# Interface changes in an antibody Fv designed against PurS

The surface covered by this antibody Fv combines a charged, polar stretch of helix, a short piece of strand, and loops that expose both backbone and hydrophobic side chains. It belongs to PurS, a subunit of phosphoribosylformylglycinamidine synthase from Alphaproteobacteria.

Target sequence: MTRILVTIKLKNGVHDPQAEAVHHALQDMGFGNVTSMTMGKQMVLDINEDDHDKAIKQAEEMCRQLLANTVLERFEAQVLL

Starting Fv: VH: QVQLQESGPGLVKPSETLSLTCTVSGFSIKGRHWHWVRQAPGKGLEWLGVIAIDGNTYYNTPFTSRLTISVDTSKNQFSLKLSSVTAADTAVYYCARDDSQYFDHWGQGTLVTVSS VL: EIVLTQSPDFQSVTPKEKVTITCRASQSVDDDLHWYQQKPDQSPKLLIKHVSERVSGIPSRFSGSGSGTDFTLTINSLEAEDAATYYCQQDGYAQPTFGQGTKLEIK

Backbone model:
């Protein structure tokens, strides 16, 4: 068993309407010193594979095929100890 | 061993449509994103566009009105059509696979000349 | 559009010497910067991914460094077979872009 943290973020310059709306709302609430905001996703996978390098490569393939849109997003997979 | 091979006419007349096909072997085309990149003689590399796993296409801004990228999964092929060509479209055309961030496999390239 | 500017455009070099090629991005690309080698009449070949990670089979004389906007490809002991054009490429933005290329020739 290997536990993997997957982090997915938008690439730079990709429009994120939800993040923009939340950022504007924070400023309207009085947090005007927040000059920028971005949003991402994280997933924790428990993989039945004892080899950490193999587990990472499997998680990366899941990102390429489903978990991320890698035209617009980047991903990182790392072992959680 | 993933291999990519471009095919299509080497000569296209001005104002006509340039049409190329990339045949993928050793890997299912459904498993990645597939790109077209070109290189004018003596010039650098220019990214044209991509067809993603989900079938969506993304094109370099100057080409959005002229470029179509499509896939034929039954033949394990993807294709490029560039309409209304001029001499400026003369280039070596490469197909390429991305490994989510960079181009890890390239075709050998095919020269397309746009001339009367 | 993210412009990658390479320097120099051209360099004539002697075997065994150290060669340095730079790539400057118009905006930060984080560590999403990659290097390709293209020999005459051949397709590009990936050398280095993510700034500094050599691809399997690439000789250790090739190394990469940098971050953000300023990146360097180094060839520590040039060999004759290294005569080629080198390109940087970014994917930190949705549309990938290439540098204009750096051509190395052997004296």
């Amino acid at each position: 068993m290997t536990r993997i943290l997957v982090t997915i973020k938008l690439k730079n310059g990709v429009h994120d309407p939800q993040a923009e709306a939340v950022h504007h709302a924070l400023q309207d609430m009085g947090f005007g010193n927040v000059t920028s905001m971005t949003m991402g996703k994280q997933m924790v996978l428990d993989i039945n594979e004892d080899d950490h390098d193999k587990a990472i490569k499997q998680a990366e393939e899941m990102c390429r095929q489903l978990l991320a849109n890698t035209v617009l997003e980047r991903f990182e997979a790392q072992v959680l100890l | 061993q993933v291999q990519l091979q471009e095919s299509g006419p080497g000569l296209v007349k001005p104002s006509e449509t340039l049409s190329l096909t990339c045949t993928v072997s050793g890997f299912s085309i459904k498993g990645r994103h597939w790109h077209w990149v070109r290189q004018a003689p003596g010039k650098g590399l220019e990214w044209l566009g991509v067809i993603a796993i989900d079938g969506n296409t993304y094109y370099n801004t100057p080409f959005t009105s002229r470029l179509t990228i499509s896939v034929d999964t039954s033949k394990n092929q993807f294709s490029l059509k560039l309409s209304s060509v001029t001499a400026a479209d003369t280039a070596v055309y490469y197909c390429a696979r991305d490994d989510s961030q960079y181009f890890d496999h390239w075709g050998q390239g095919t020269l397309v000349t746009v001339s009367s | 559009e993210i412009v990658l500017t390479q320097s120099p455009d051209f360099q004539s070099v002697t075997p065994k010497e150290k060669v340095t090629i730079t790539c400057r991005a118009s905006q930060s690309v984080d560590d999403d910067l990659h290097w390709y080698q293209q020999k005459p009449d051949q397709s590009p070949k990936l050398l280095i991914k993510h700034v500094s990670e050599r691809v399997s089979g690439i000789p250790s004389r090739f190394s990469g460094s940098g971050s953000g906007t300023d990146f360097t490809l180094t060839i520590n002991s040039l060999e004759a077979e290294d005569a080629a054009t080198y390109y940087c490429q970014q994917d930190g933005y949705a549309q990938p872009t290439f540098g204009q290329g750096t051509k190395l020739e052997i004296k």

All structures and binding outcomes described here are computed predictions, not measurements. Numbering is sequential along each chain and follows no antibody scheme. Binder residues are marked heavy or light, and unmarked residues belong to the target. Each mutant is made from and compared with the parent, the best design so far.

## Loops facing the helix and the Asn12 region

Heavy Gly31His + heavy Ser100Thr comes out ahead in the prediction and becomes the parent. The histidine rests against Gln65, which glycine only grazes, and heavy Ile53 now meets Gln65 too. The threonine keeps serine's contact with Phe75 and trades packing against Arg64 and Thr70 for a hydrogen bond to Arg64. Either change could improve the hold on the helix.

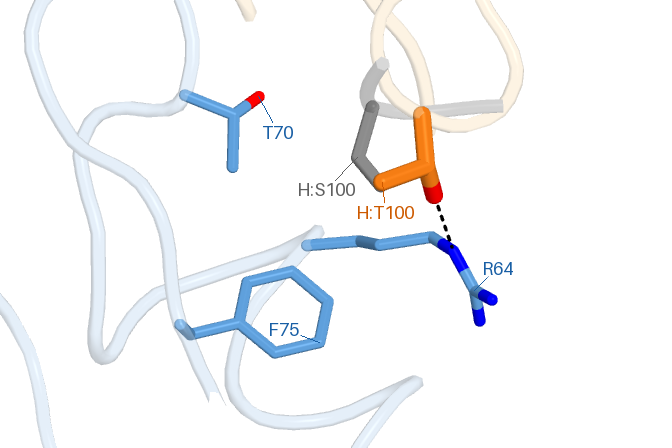
Heavy Ser100Thr beside Arg64, Thr70 and Phe75, with the old side chain gray, the new one orange and target residues blue. Each close-up shows one of several predicted models, with close polar atoms joined by dashes; the description keeps to bonds found in a majority of the models.

Heavy His31Gly + light Gly92Ala leaves predicted binding about the same, and the parent stays. Heavy position 31 loses its packing against Gln65, while the alanine preserves backbone hydrogen bonds to Asn12 and Arg74. This suggests that heavy Thr100 matters more to the earlier gain, unless the alanine offsets a loss.

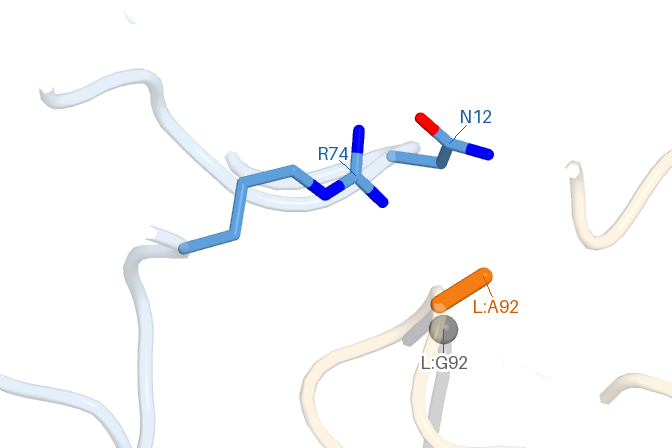
Light Gly92Ala with Asn12 and Arg74.

Heavy Arg32Thr + heavy Asp54Gln + light Tyr93His is predicted to be severely damaging. In the parent, heavy Arg32 forms a salt bridge with Glu61, heavy Asp54 brushes Asn69, and light Tyr93 lies over Asn12 and Gly13. The mutant cannot be placed reliably, so loss of the charge pair is only a possible cause.

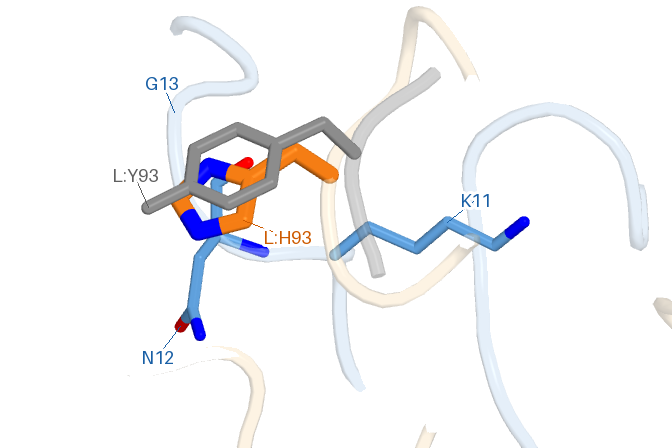
Light Tyr93His with Lys11, Asn12 and Gly13.

For heavy Asp54Asn + heavy Tyr58Arg + light Tyr93Phe, predicted binding is far weaker. No dependable binding geometry emerges. In the parent, heavy Tyr58 hydrogen-bonds to Asn69 and covers Val71 and Leu72, a hydrophobic patch that probably suits arginine poorly. Removing the hydroxyl of light Tyr93 may also contribute.

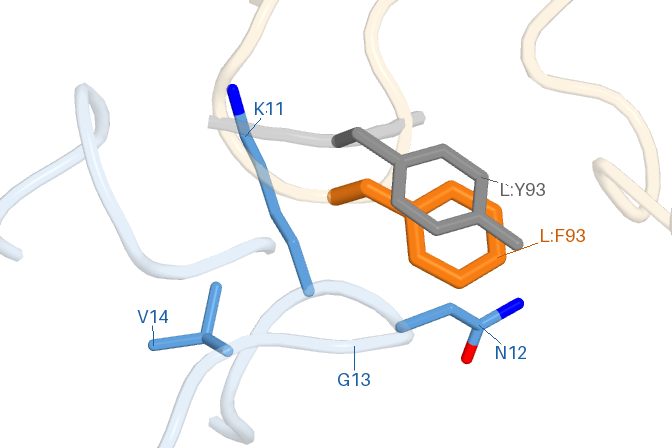
Light Tyr93Phe beside the target loop from Lys11 to Val14.

The predicted effect of heavy Val50Trp + heavy Gln101Glu is strongly negative. The parent's valine contacts Val71 and its glutamine contacts Lys11, but the mutant's placement is uncertain. Tryptophan may be too large for the space beside Val71, and glutamate may be repelled by nearby Glu73.

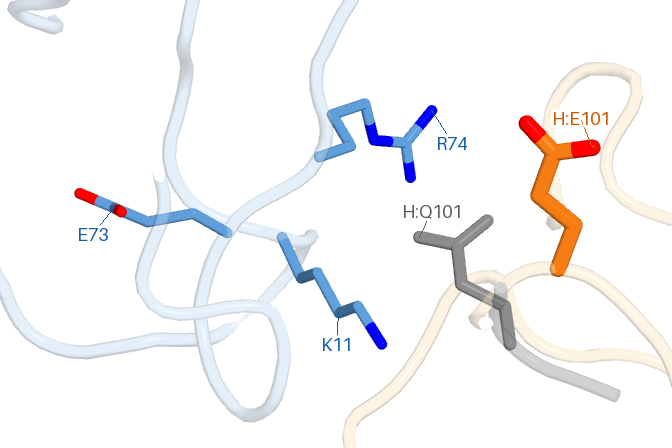
Heavy Gln101Glu with Lys11, Glu73 and Arg74.

## Around Thr70, Val71 and Arg74

Heavy His33Asn + heavy Asp54Asn + light Asp32Tyr is predicted to stabilize the complex and is carried forward. Heavy Asn33 keeps the hydrogen bond to Thr70 without histidine's packing against Val71, and heavy Asn54 stays at the edge of Asn69. Light Tyr32 replaces a salt bridge to Arg74 with packing. The contacts of heavy Gln101 with Lys11 and light Asp30 with Asn12 are lost, so the contacts do not explain the gain.

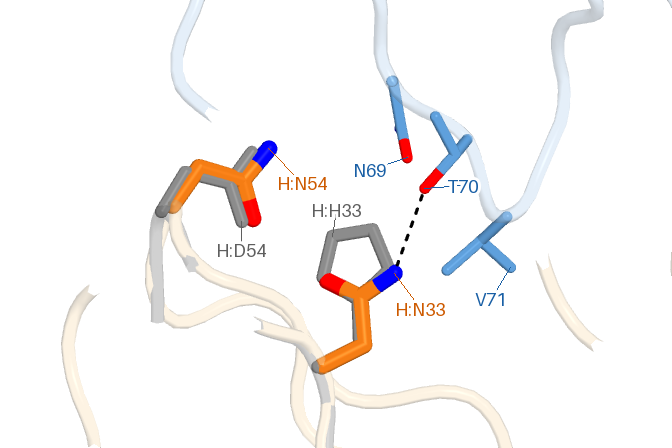
Heavy His33Asn + heavy Asp54Asn with Asn69, Thr70 and Val71.

Heavy Lys30Arg + light Val51Ala + light Gly92Ala is predicted to be tolerated, without displacing the parent. The first two positions have no lasting contact with the target before or after. Light Ala92 gains a hydrogen bond between its backbone and that of Asn12, with no evident net benefit.

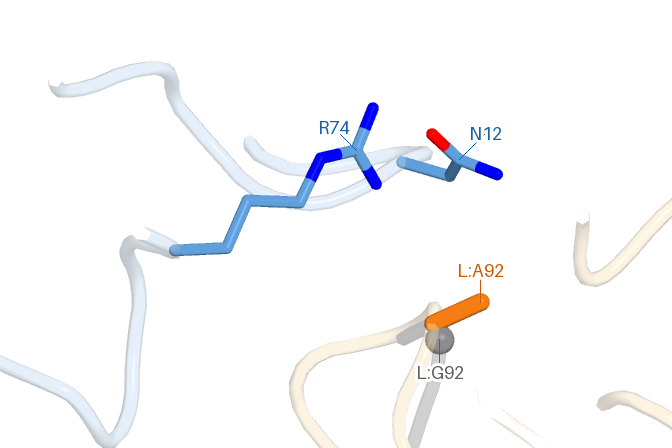
Light Gly92Ala beside Asn12 and Arg74.

Predicted binding is stronger with heavy Ile53Val + heavy Gln101Gly + light Tyr32Asp, which becomes the parent. The smaller valine still reaches Gln65, while glycine gives up glutamine's contact with Val71. Light Asp32 restores the salt bridge to Arg74, light Asp30 regains its hydrogen bond to Asn12, and light Asp91 pairs with Lys11. This recovered polar network plausibly helps, although no single change can be credited.

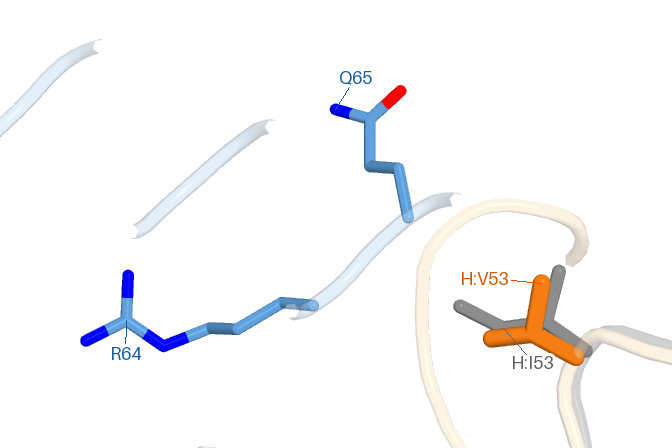
Heavy Ile53Val with Arg64 and Gln65.

Heavy Asn33Leu + light Tyr93Ser + light Ala94Gln comes out far behind in the prediction. Its structure is too uncertain to assign contacts. Leucine cannot make asparagine's hydrogen bond to Thr70, serine lacks the ring that covers Asn12 and Gly13, and glutamine may crowd a site where alanine just reaches Lys11, Val14, Val71 and Leu72.

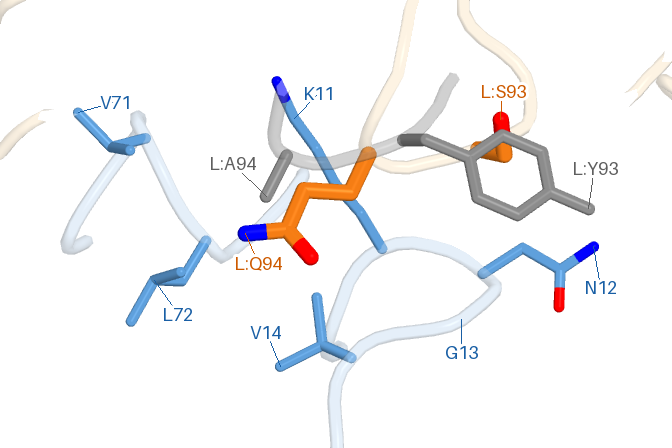
Light Tyr93Ser + light Ala94Gln with Lys11 to Val14, Val71 and Leu72.

The predicted effect of heavy Phe103Leu + light Val51Ala is neutral, and the parent is retained. Neither position steadily engages the target in either form, which probably explains why smaller hydrophobic side chains are accepted.

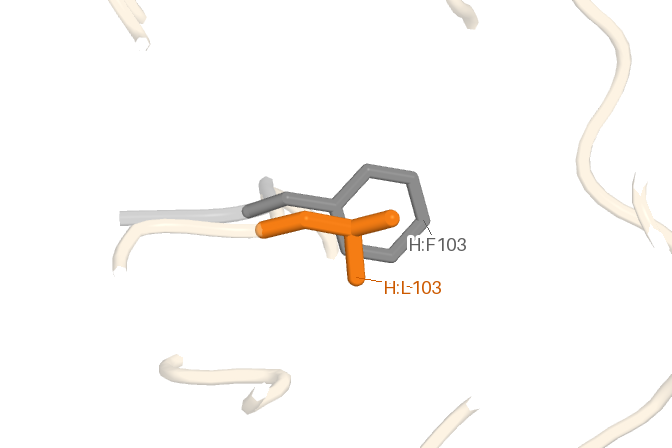
Heavy Phe103Leu, with no target residue near enough to draw.

Light Asp32Tyr + light Pro96Trp comes out level in the prediction and is not kept. Tyrosine exchanges the salt bridge to Arg74 for a hydrogen bond and packing, and tryptophan reaches Val71, which proline does not. Arg74 appears to accept an aromatic partner as well as an acidic one, though the tryptophan could mask a cost.

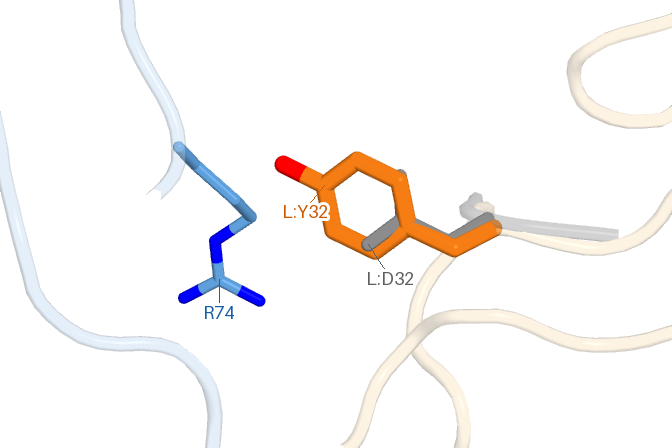
Light Asp32Tyr with Arg74.

## The hydrophobic patch and its polar flanks

Heavy Asn54Tyr + heavy Tyr58Arg + light Asp30Asn is predicted to destabilize the complex greatly. Heavy Arg58 retains contact with Val71 but loses Leu72 and the hydrogen bond to Asn69, and heavy Tyr54 only skims Gln65. Light Asn30 keeps neither the salt bridge to Arg74 nor the hydrogen bond to Asn12. Heavy Val53 and light Asp91 also lose contacts, and a new backbone hydrogen bond between heavy Asp99 and Arg64 seems insufficient compensation.

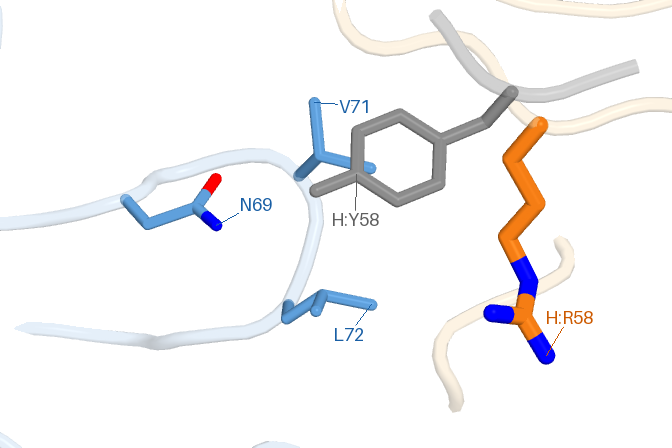
Heavy Tyr58Arg with Asn69, Val71 and Leu72.

With heavy His31Gln + heavy Thr100Val + light Ala94Asp, predicted binding is weaker. Both new heavy side chains lie against the target, but their predecessors' hydrogen bonds to Gln65 and Arg64 disappear; valine has threonine's shape without its hydroxyl. Light Asp94 gains a backbone hydrogen bond with Asn12, yet its charge may be unfavorable near Val14, Val71 and Leu72.

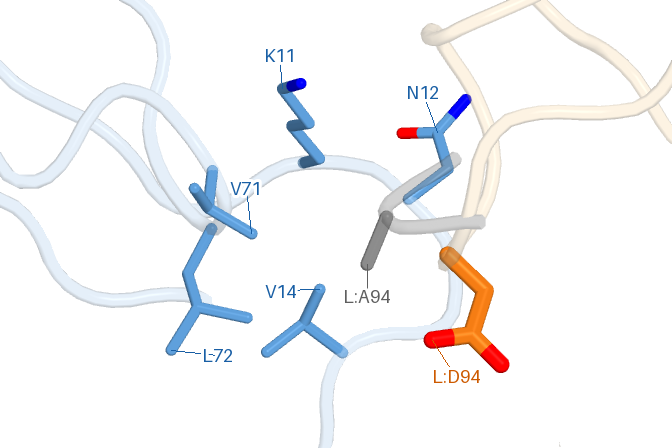
Light Ala94Asp with Lys11, Asn12, Val14, Val71 and Leu72.

Heavy Asn33Asp + light Gly92Ala has a negative predicted effect. The hydrogen bond to Thr70 persists, light position 92 loses part of its backbone bonding to Asn12, and heavy Asp99 gains a backbone bond to Arg64. Because the alanine appears in earlier neutral mutants, the likelier cause is the cost of withdrawing a charged aspartate from water beside Thr70.

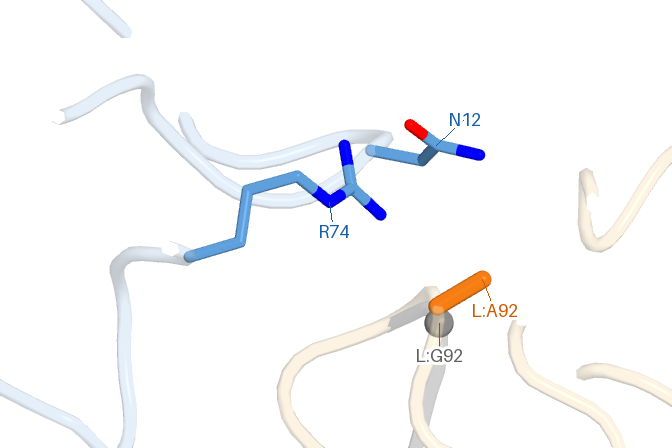
Light Gly92Ala shown with Asn12 and Arg74.

Light Asp91Trp + light Tyr93Arg falls behind the parent in the prediction. Tryptophan reaches Val71 but gives up the salt bridge and backbone hydrogen bond to Lys11, and arginine contacts Asn12 without covering Gly13. Light Asp30 loses its salt bridge and light Gly92 its backbone pairing with Asn12. Added packing at Val71 apparently cannot replace this polar network.

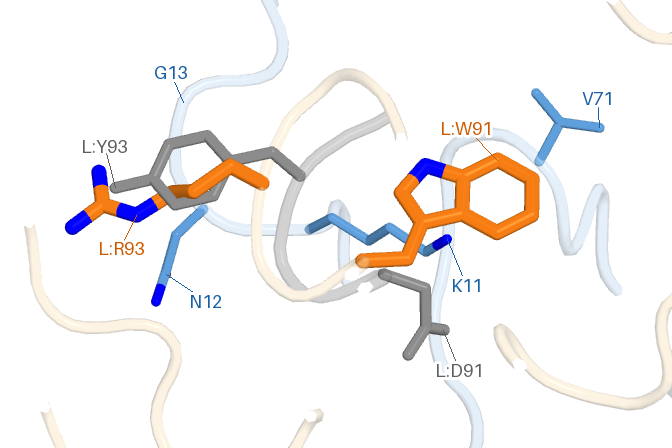
Light Asp91Trp + light Tyr93Arg with Lys11, Asn12, Gly13 and Val71.

Heavy His31Leu + light Asp30Leu + light Gly92Thr is predicted to be damaging. Heavy Leu31 touches Gln65 without a hydrogen bond, and light Leu30 lets go of both Asn12 and Arg74. Light Thr92 keeps most of the backbone bonding and adds packing against Asn12, so the lost polar side chains are the more likely cause.

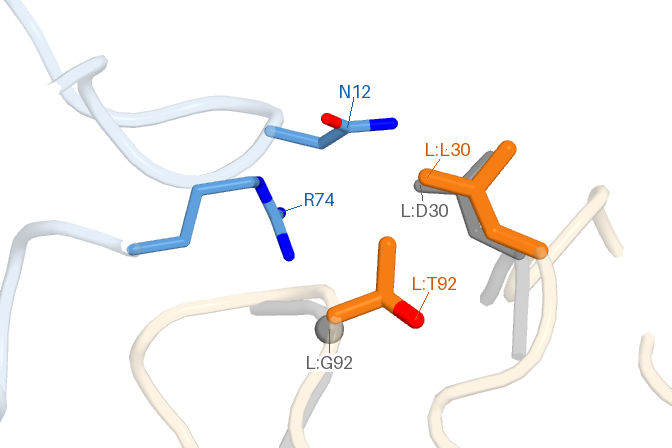
Light Asp30Leu + light Gly92Thr with Asn12 and Arg74.

Predicted binding is much weaker for light Asp32Thr + light Asp91Leu. Threonine no longer engages Arg74 and leucine scarcely reaches Lys11, so both salt bridges are gone. New packing by heavy Asn33 against Val71 and heavy Thr100 against Arg64 does not appear to make up for the lost charge complementarity.

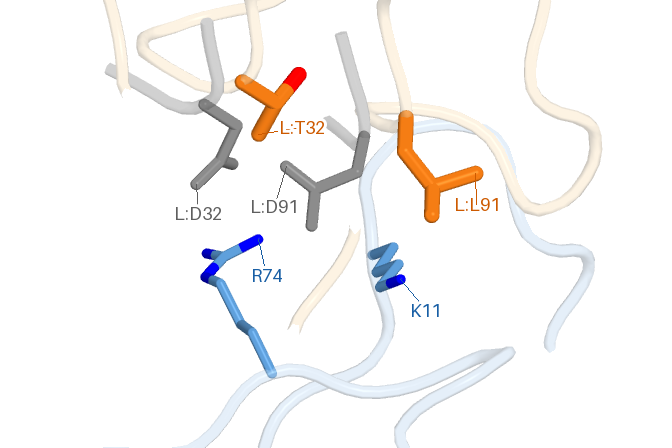
Light Asp32Thr + light Asp91Leu with Lys11 and Arg74.

Heavy His31Asp + heavy Tyr58His + heavy Asp99Glu has a large negative predicted effect. Heavy Asp31 still contacts Gln65, heavy His58 still covers Val71 and Leu72, and heavy Glu99 keeps the salt bridge to Arg64. The hydrogen bonds to Gln65 and Asn69 are missing, which may contribute but does not clearly explain so large a drop.

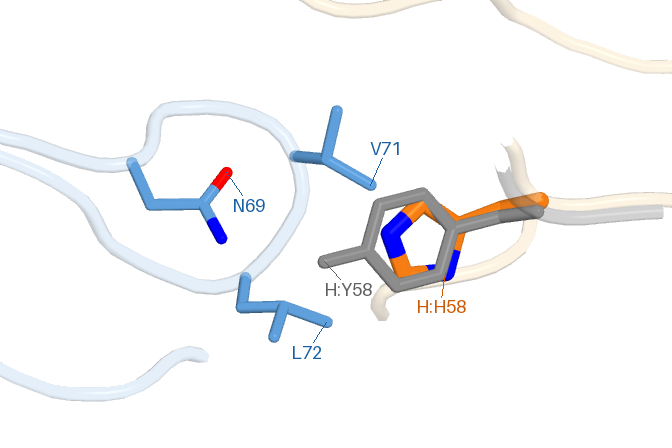
Heavy Tyr58His with Asn69, Val71 and Leu72.

## The interface as a whole

The best design carries heavy Gly31His + His33Asn + Ile53Val + Asp54Asn + Ser100Thr + Gln101Gly, with the light chain back at its starting sequence. It comes out far ahead of the starting Fv in the prediction, and its interface is modelled with confidence.

Final Fv: VH: QVQLQESGPGLVKPSETLSLTCTVSGFSIKHRNWHWVRQAPGKGLEWLGVIAVNGNTYYNTPFTSRLTISVDTSKNQFSLKLSSVTAADTAVYYCARDDTGYFDHWGQGTLVTVSS VL: EIVLTQSPDFQSVTPKEKVTITCRASQSVDDDLHWYQQKPDQSPKLLIKHVSERVSGIPSRFSGSGSGTDFTLTINSLEAEDAATYYCQQDGYAQPTFGQGTKLEIK

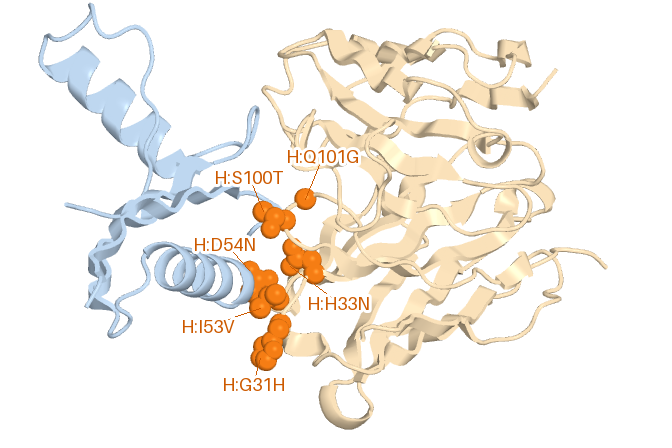
The final complex, with the target pale blue, the binder pale orange and side chains that differ from the start as orange spheres.

Along the helix, the predictions favor complementary charges and hydrogen bonds: heavy Arg32 opposite Glu61, heavy Asp99 opposite Arg64, and heavy Thr100 bonding to Arg64 while touching Phe75. Heavy His31 and heavy Val53 meet Gln65, although the histidine appears dispensable. From Asn69 to Leu72, they favor tyrosine at heavy 58, a compact hydrophobic residue at heavy 50 and a neutral hydrogen-bonding side chain at heavy 33.

On the light chain, they favor aspartates at 30 and 91 for Arg74 and Lys11, aspartate or tyrosine at 32, small residues at 92 and 94, and tyrosine at 93 over Asn12 and Gly13.

Because every mutant combines changes, these preferences are inferences. The predictions argue against replacing heavy Tyr58 or light Tyr93, adding bulk at heavy 50, introducing negative charge at heavy 33 or light 94, and exchanging light Asp30 or light Asp91 for uncharged side chains.